Binder design against an archaeal CHRD domain

The target is a CHRD domain-containing protein from an unclassified Halalkaliarchaeum, and the sequence may represent just one of its domains.

Target sequence: MVDRTYTSRRTALKLIGIGGGMLLGSGTATADHGGSHPGPTFFARLSDNPSIPGHDKVRSRGRGRVDLEGDSDGTELHFELHVANLEGGAFAAHIHGEGRADGPIWVTLYEGEPINDEKLTGTIRDDDVDKSVGTVRNLIWNELVEGNGVVNVHTKFESGGEIAGIVRPRPVGGWIAV

The starting design is a helical minibinder of 73 residues: MSRRDRRALYRFARELRRLRRRYFPGDPYDSEDAFEDDYLELLDRAPPRIRRAYSVLYYPGDGEEFERLERAA

This is the structural model for those sequences.
Amino acid sequence: MVDRTYTSRRTALKLIGIGGGMLLGSGTATADHGGSHPGPTFFARLSDNPSIPGHDKVRSRGRGRVDLEGDSDGTELHFELHVANLEGGAFAAHIHGEGRADGPIWVTLYEGEPINDEKLTGTIRDDDVDKSVGTVRNLIWNELVEGNGVVNVHTKFESGGEIAGIVRPRPVGGWIAV
Amino acid sequence: MSRRDRRALYRFARELRRLRRRYFPGDPYDSEDAFEDDYLELLDRAPPRIRRAYSVLYYPGDGEEFERLERAA
């Protein structure tokens, strides 16, 4: 089980449109011109998008976002999960594998009492990653960078998943050394 | 990494830098979502090897993956 904290509904709604500022916002941290980030970063925008493999045709005004940031060694993966305006409360949220919303569960981001209009944070460590993937390092470098991770949020409205999104590398700021 | 791969990676980085300039400062995009839409299209158009190379260049903590990419080039 990953570590989690809760944030108010109002904060979660304001963050959906900003793309997790700190992970994208190296522009406001101009002192980072040295080019180093703590580690690899990713994001997923969550909606009722019918184009996501394994996501049933679900109509929902719910929206969400996951932001992921690895430590410098790529051995831990910090996450922020925001969900808002869900038709049902989210009782579970996962990163599913194989590029499908109904794929094997690689990571559990949340399980518990239904939540809506909230922000959660936590840290993914090797013990939180499915045995088929094994480690956070393998998850990051062999799976997430390839687009094989899909976040799916399960609610009482749609237990197979109400909103989903493909995990993609964040457009990290910095200079290309090549 | 081959000369061709370096050229393609440089082109990707230049296009991304152009997208970011539209965002900072005086960004003509209505929201960060619009910037991300353009970025995801750019990412999807790039060859897979270039997408992976860009993703790892700024995180040398996993030099094994970067070295693997270099050898393949």

The site on the target spans a strand surface bearing Phe43, Arg45 and Arg65, a loop running from Arg168 through Val172, and a helix carrying Trp141 and Glu146. All structures and outcomes here are computed, and none reflects a measured affinity. Each design modifies the running best, initially the starting design. Replacements are always in the binder.

Design 1 has arginine in place of Leu9 in helix 1 and tyrosine in place of Glu65 in helix 4. Neither original residue touches the target consistently. The change seems to hurt predicted binding and is dropped. The model cannot place the variant confidently, a result the contacts do not explain.

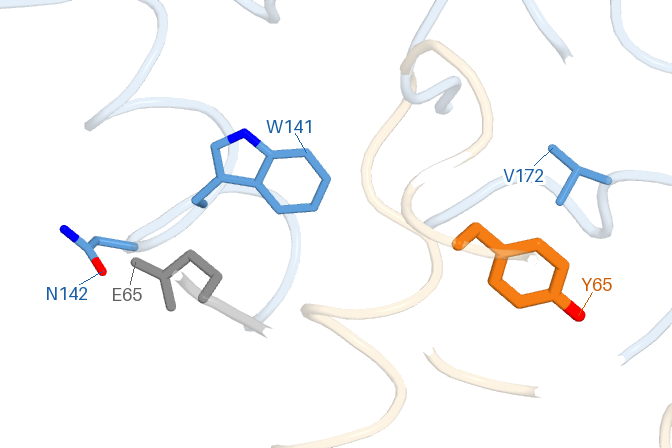
Tyrosine in place of Glu65, overlaid on the earlier pose with target Trp141, Asn142 and Val172; in close-ups, old side chains are gray, new ones orange and target residues blue. Each close-up shows one of several predicted models, with close polar atoms joined by dashes; the discussion ignores those that don't recur across predictions.

Design 2 has aspartate in place of Glu36 and alanine in place of Leu40, both in helix 2. Glu36 forms salt bridges with target Arg45 and Arg65, Leu40 lies against target Arg168, and both touch target Phe43. The predicted effect on binding is unfavorable, and the pair is discarded. No reliable pose emerges. Aspartate keeps the charge but may lack the reach, while alanine offers less nonpolar surface.

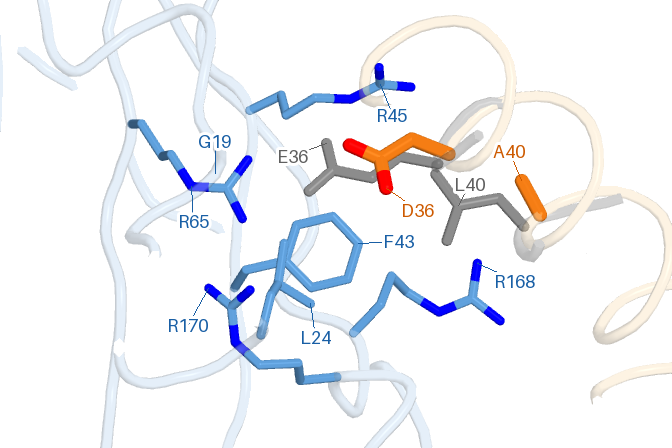
Aspartate in place of Glu36 and alanine in place of Leu40, overlaid on the earlier pose with target Phe43, Arg45, Arg65 and Arg168.

Design 3 puts alanine in place of Glu36 and tyrosine in place of both Leu43 and Asp44. Along helix 2, these residues respectively pair with target Arg45 and Arg65, touch target Pro169, and pair with target Arg168. Predicted affinity falls, so the running best stands. The pose is uncertain, but removing two acids from an arginine-rich surface is a plausible cause.

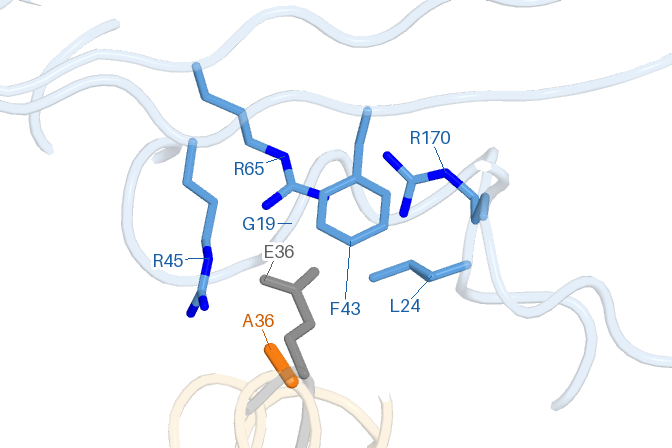
Alanine in place of Glu36, overlaid on the earlier pose with target Phe43, Arg45 and Arg65.

Design 4 has lysine in place of Leu9, which has no lasting target contact, and glutamate in place of Tyr39. From helix 2, Tyr39 touches target Phe43, Pro169, Arg170 and Pro171 and hydrogen-bonds to the Pro169 backbone. The replacements appear to weaken modelled binding and are not kept. No dependable pose results. Glutamate probably substitutes poorly for a ring among prolines and a phenylalanine.

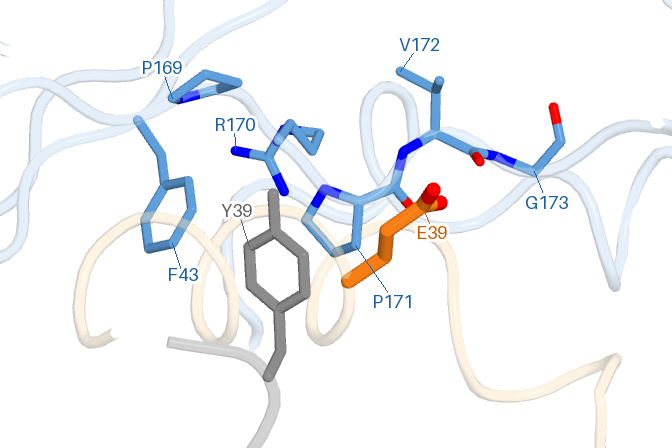
Glutamate in place of Tyr39, overlaid on the earlier pose with target Phe43, Pro169, Arg170 and Pro171.

Design 5 has tryptophan in place of Leu16, which touches target Pro171 from helix 1, and valine in place of Tyr39, that proline's aromatic neighbor. The computed effect is unfavorable, and both are dropped. The binder's placement is unresolved. Valine is nonpolar but cannot supply tyrosine's reach or hydroxyl, and tryptophan may add crowding.

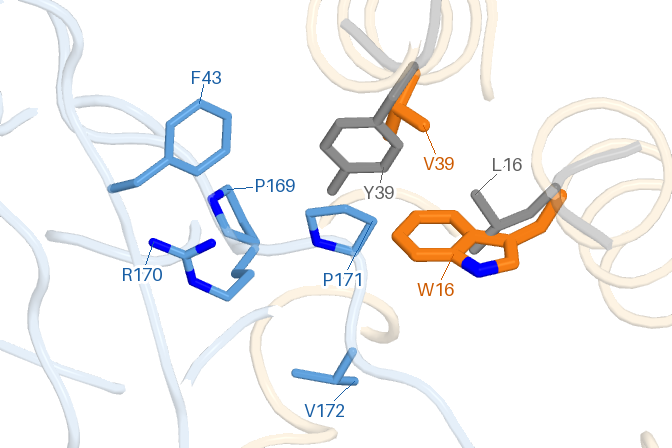
Valine in place of Tyr39 and tryptophan in place of Leu16, overlaid on the earlier pose with target Phe43, Pro169 and Pro171.

Design 6 combines aspartate in place of Glu36, the partner of target Arg45 and Arg65, with tyrosine in place of Asp44, the partner of target Arg168. Expected affinity falls, leaving the running best unchanged. There is no trustworthy pose. Shortening one acid and removing another likely weakens the charge pairing.

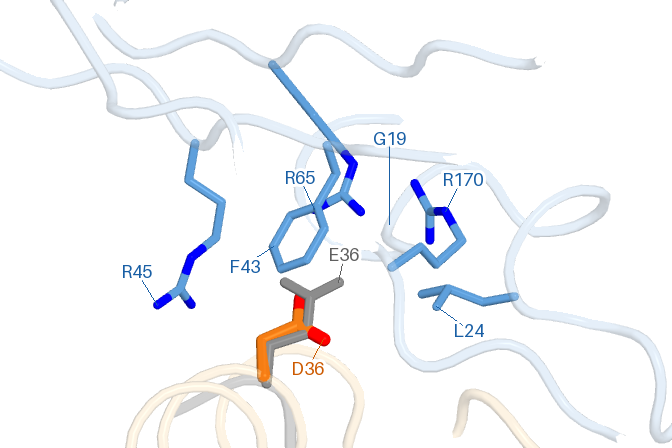
Aspartate in place of Glu36, overlaid on the earlier pose with target Phe43, Arg45 and Arg65.

Design 7 has valine in place of Arg20 and glutamine in place of Leu40. Arg20, in helix 1, hydrogen-bonds to the backbone of target Pro171 and Val172, while Leu40 touches target Phe43 and Arg168. This seems to hurt predicted binding and is set aside. The model settles on no clear pose. Valine's side chain cannot donate hydrogen bonds, and glutamine may be too polar beside the phenylalanine.

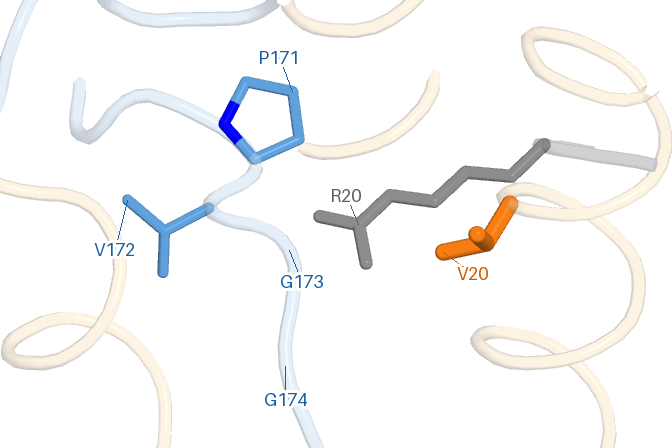
Valine in place of Arg20, overlaid on the earlier pose with target Pro171 and Val172.

Design 8 has phenylalanine in place of Ser55 and leucine in place of Pro60, both in helix 3. Ser55 only grazes target Trp141, Val145 and Pro169, and Pro60 makes no steady contact. The predicted effect is strongly favorable, and this becomes the running best. Phe55 now sits against target Val145, Pro169 and Val172, and Leu60 against target Trp141. The pose shifts, adding hydrogen bonds from binder Arg20, Arg51 and Arg52 to target Gly173, Glu146 and Asn142, respectively. Fuller coverage of a hydrophobic patch is the likely reason, though the two replacements' shares are unknown.

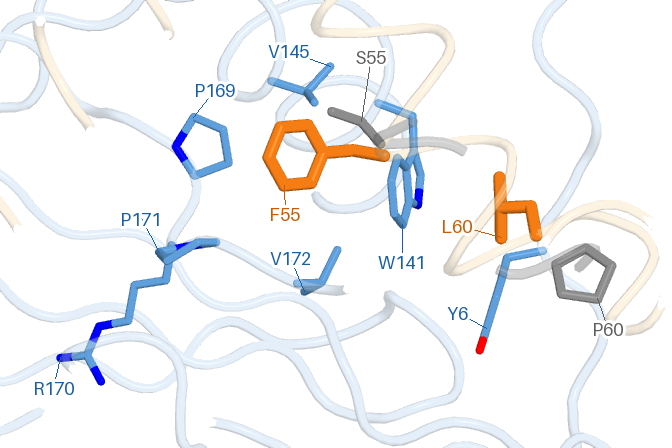
Phenylalanine in place of Ser55 and leucine in place of Pro60, with target Trp141, Val145, Pro169 and Val172.

Design 9 has lysine in place of Arg21, asparagine in place of Tyr39 and phenylalanine in place of Tyr54. Arg21 brushes target Ile176, Tyr39 lies against target Phe43, Arg170 and Pro171, and the tyrosines hydrogen-bond to the target backbone at Pro169 and Val172, respectively. Predicted affinity falls sharply, and the design is dropped. Its pose is indeterminate. Losing one ring and both hydroxyls probably loosens the hold on the target loop.

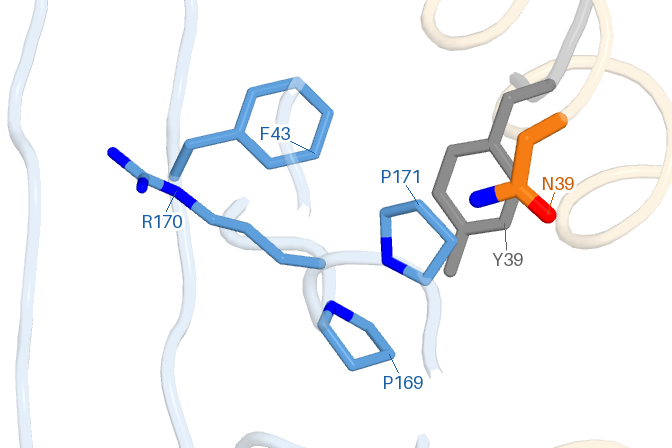
Asparagine in place of Tyr39, overlaid on the earlier pose with target Phe43, Pro169, Arg170 and Pro171.

Design 10 has lysine in place of Glu36 and serine in place of Asp37. Both acids pair with target Arg45, and Glu36 also with target Arg65. The change appears to hurt modelled binding badly and is discarded. In a shifted pose, Lys36 touches target Trp175 and lies near the like charge of target Arg45, while Ser37 has no stable contact. Trading attraction for repulsion is the likely cost.

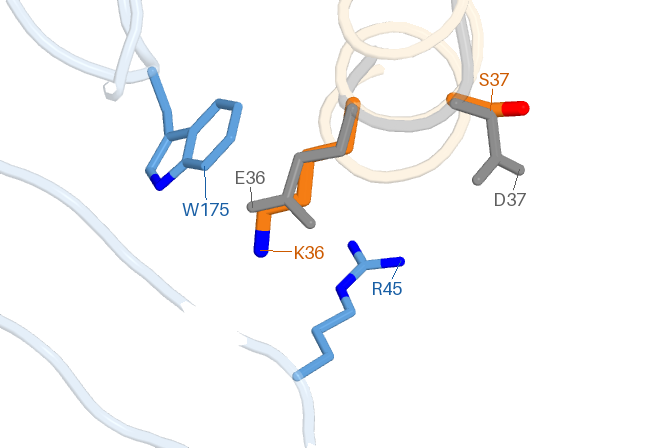
Lysine in place of Glu36 and serine in place of Asp37, with target Arg45 and Trp175 and the old binder overlaid on the new pose.

Design 11 puts proline in place of both Asp37, which pairs with target Arg45, and Gly63, a loop residue skimming target His33. The computed effect is unfavorable, so the running best stays. Neither proline holds a target contact. The pose moves, binder Asp33 pairs with target Arg45, and binder Leu40 leaves target Phe43. Beyond removing an acid, proline may distort helix 2.

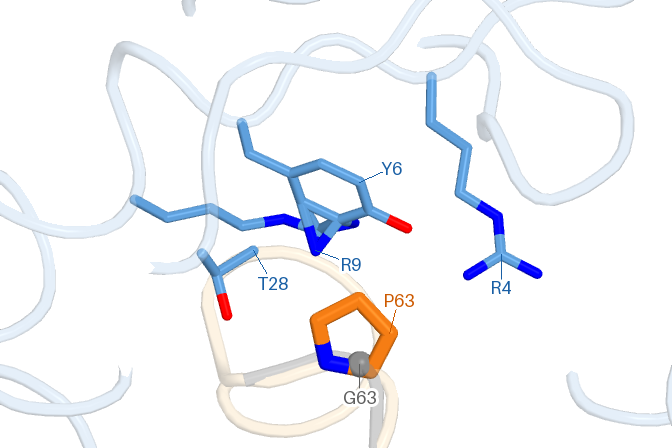
Proline in place of Gly63, with target Arg4, Tyr6, Arg9 and Thr28 and the old binder overlaid on the new pose.

Design 12 has isoleucine in place of Arg51 and methionine in place of Tyr59, both in helix 3. Arg51 hydrogen-bonds to the backbone of target Glu146 but sits near positively charged target Arg168. Tyr59 touches target Gly39, Pro40, Trp141 and Val172. Predicted affinity stays about level, and the pair is not adopted. Ile51 makes only glancing contact, Met59 keeps all those neighbors except Val172, and binder Arg20 loses some backbone hydrogen bonds as the pose shifts. Relief from repulsion may offset the losses.

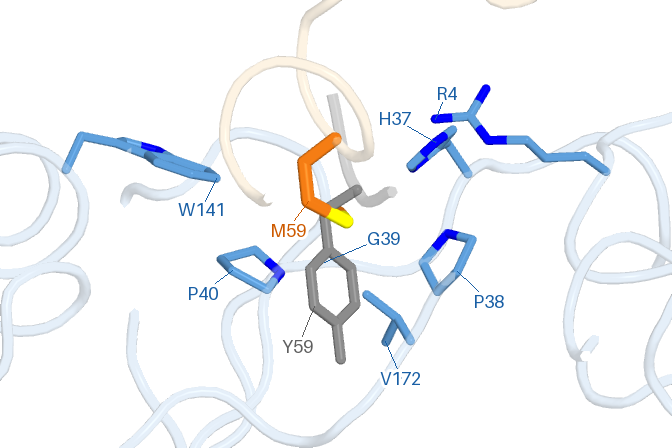
Methionine in place of Tyr59, with target Gly39, Pro40, Trp141 and Val172.

Design 13 has methionine in place of Phe35 and glutamine in place of Glu70. Phe35, in helix 2, rests on target Pro171. Glu70, in helix 4, touches target Gly173 and hydrogen-bonds to the target backbone at Gly174. The replacements seem to hurt predicted binding and are dropped. The pose shifts, Met35 meets target Trp175 instead, and Gln70 disengages. Either lost contact could matter. Binder Arg20 also loses hydrogen bonds, but the same loss leaves design 12 about level.

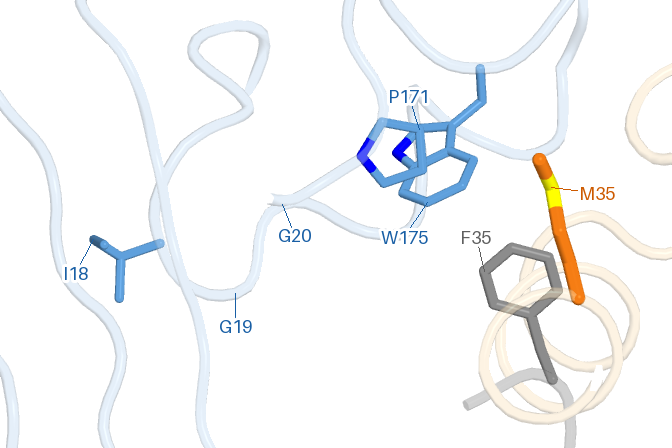
Methionine in place of Phe35, with target Pro171 and Trp175.

Design 14 has arginine in place of Leu40, which touches target Phe43 and Arg168, and leucine in place of Glu67, which grazes target Ala31 and His33. The predicted effect is strongly unfavorable, and neither is kept. In the altered pose, Arg40 lies against target Arg168 without covering Phe43, and Leu67 has no steady partner. Charge repulsion and lost hydrophobic contact probably outweigh a new salt bridge between binder Asp33 and target Arg45.

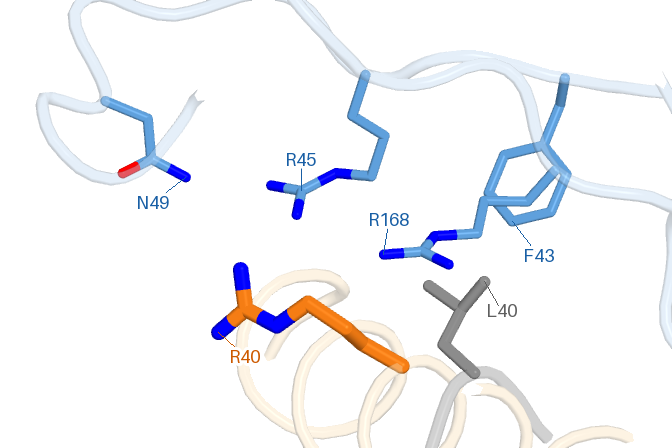
Arginine in place of Leu40, with target Phe43, Arg45 and Arg168.

Design 15 has leucine in place of Pro48 and methionine in place of Leu57, both in helix 3. Pro48 brushes target Glu146, and Leu57 has no regular target contact. Expected affinity rises, making this the running best. Leu48 lies against target Glu146, Met57 remains uninvolved, and binder Arg51 loses its hydrogen bond to that glutamate's backbone. Leucine may cover the glutamate's nonpolar stem better, although an indirect effect of methionine is possible.

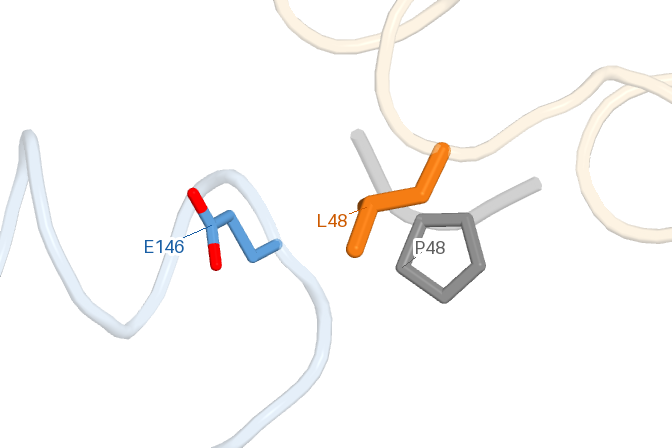
Leucine in place of Pro48, with target Glu146.

Design 16 has arginine in place of Tyr39 and glutamate in place of Asp62. Tyr39 touches target Phe43, Arg170 and Pro171 and hydrogen-bonds to the target backbone at Pro169, whereas Asp62, in a loop, skims target His33. The change seems to hurt predicted binding severely and is discarded. The model finds no convincing pose. Like the other replacements here, arginine lacks the aromatic ring that probably suits this surface, and it brings positive charge toward target arginines.

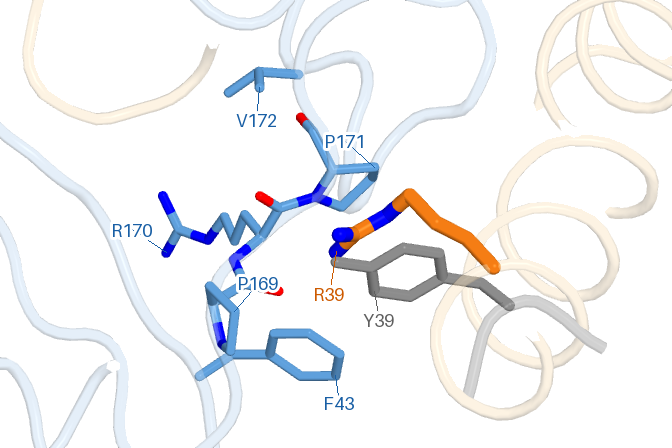
Arginine in place of Tyr39, overlaid on the earlier pose with target Phe43, Pro169, Arg170 and Pro171.

Design 17 has histidine in place of Tyr29, asparagine in place of Glu32 and tyrosine in place of Arg52. In the loop before helix 2, Tyr29 touches target Leu13 and Glu32 has no steady partner. Arg52 pairs with target Glu146 and hydrogen-bonds to target Asn142 and the Trp141 backbone. The computed effect is favorable, and all three are carried forward. Tyr52 keeps only the backbone bond but lies against target Val145 and Glu146. In the shifted pose, His29 touches and hydrogen-bonds to target Trp175, binder Pro28 joins it there, and Asn32 stays free. The added packing may more than repay the lost salt bridge, though no replacement is isolated.

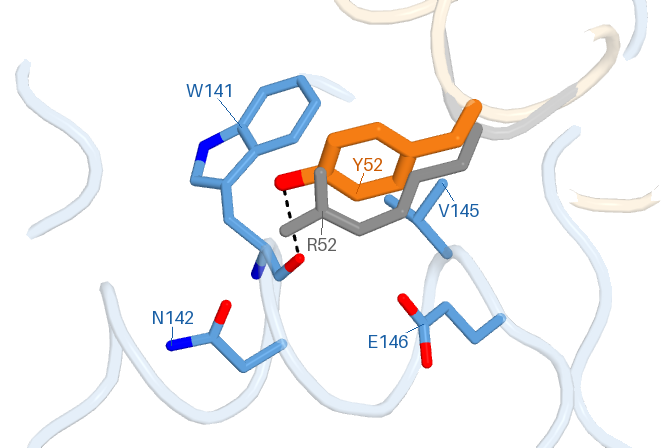
Tyrosine in place of Arg52, with target Trp141, Asn142, Val145 and Glu146.

Design 17 is the best overall, accumulating the replacements of designs 8, 15 and 17. Its interface is modelled with confidence, and its predicted binding is far better than the starting design's.

Final sequence: MSRRDRRALYRFARELRRLRRRYFPGDPHDSNDAFEDDYLELLDRAPLRIRYAYFVMYYLGDGEEFERLERAA

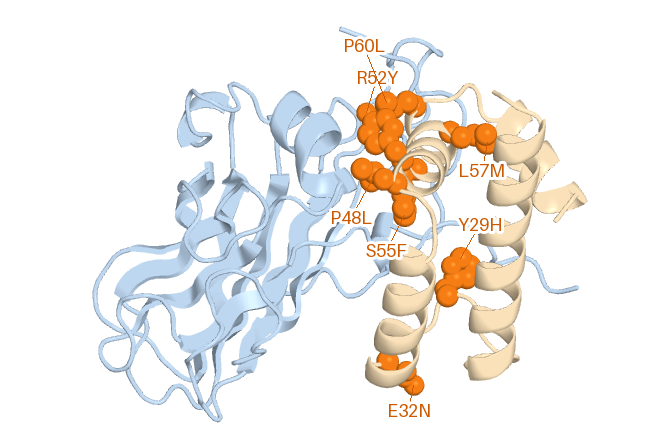
The final complex, with the target pale blue, the binder pale orange and side chains that differ from the start shown as orange spheres.

Because every design changes several residues, preferences at single positions are inferences. On helix 2, the predictions favor acids facing the target's arginines: binder Glu36, with its full length, toward Arg45 and Arg65, Asp37 toward Arg45, and Asp44 toward Arg168. They favor leucine at binder position 40 over target Phe43. Against the target's Pro169 to Val172 stretch, they favor rings and backbone hydrogen bonds, supplied by binder Phe35, Tyr39, Tyr54 and Arg20.

On helix 3, the predictions favor large nonpolar or aromatic side chains at binder positions 48, 52, 55 and 60, covering target Trp141, Val145 and Glu146. Binder His29 appears to suit target Trp175, and positions 51 and 59 tolerate at least one joint replacement. The predictions argue against positive charge at binder positions 36 and 40, shortening or removing the helix 2 acids, proline within that helix, and giving up the ring of Tyr39.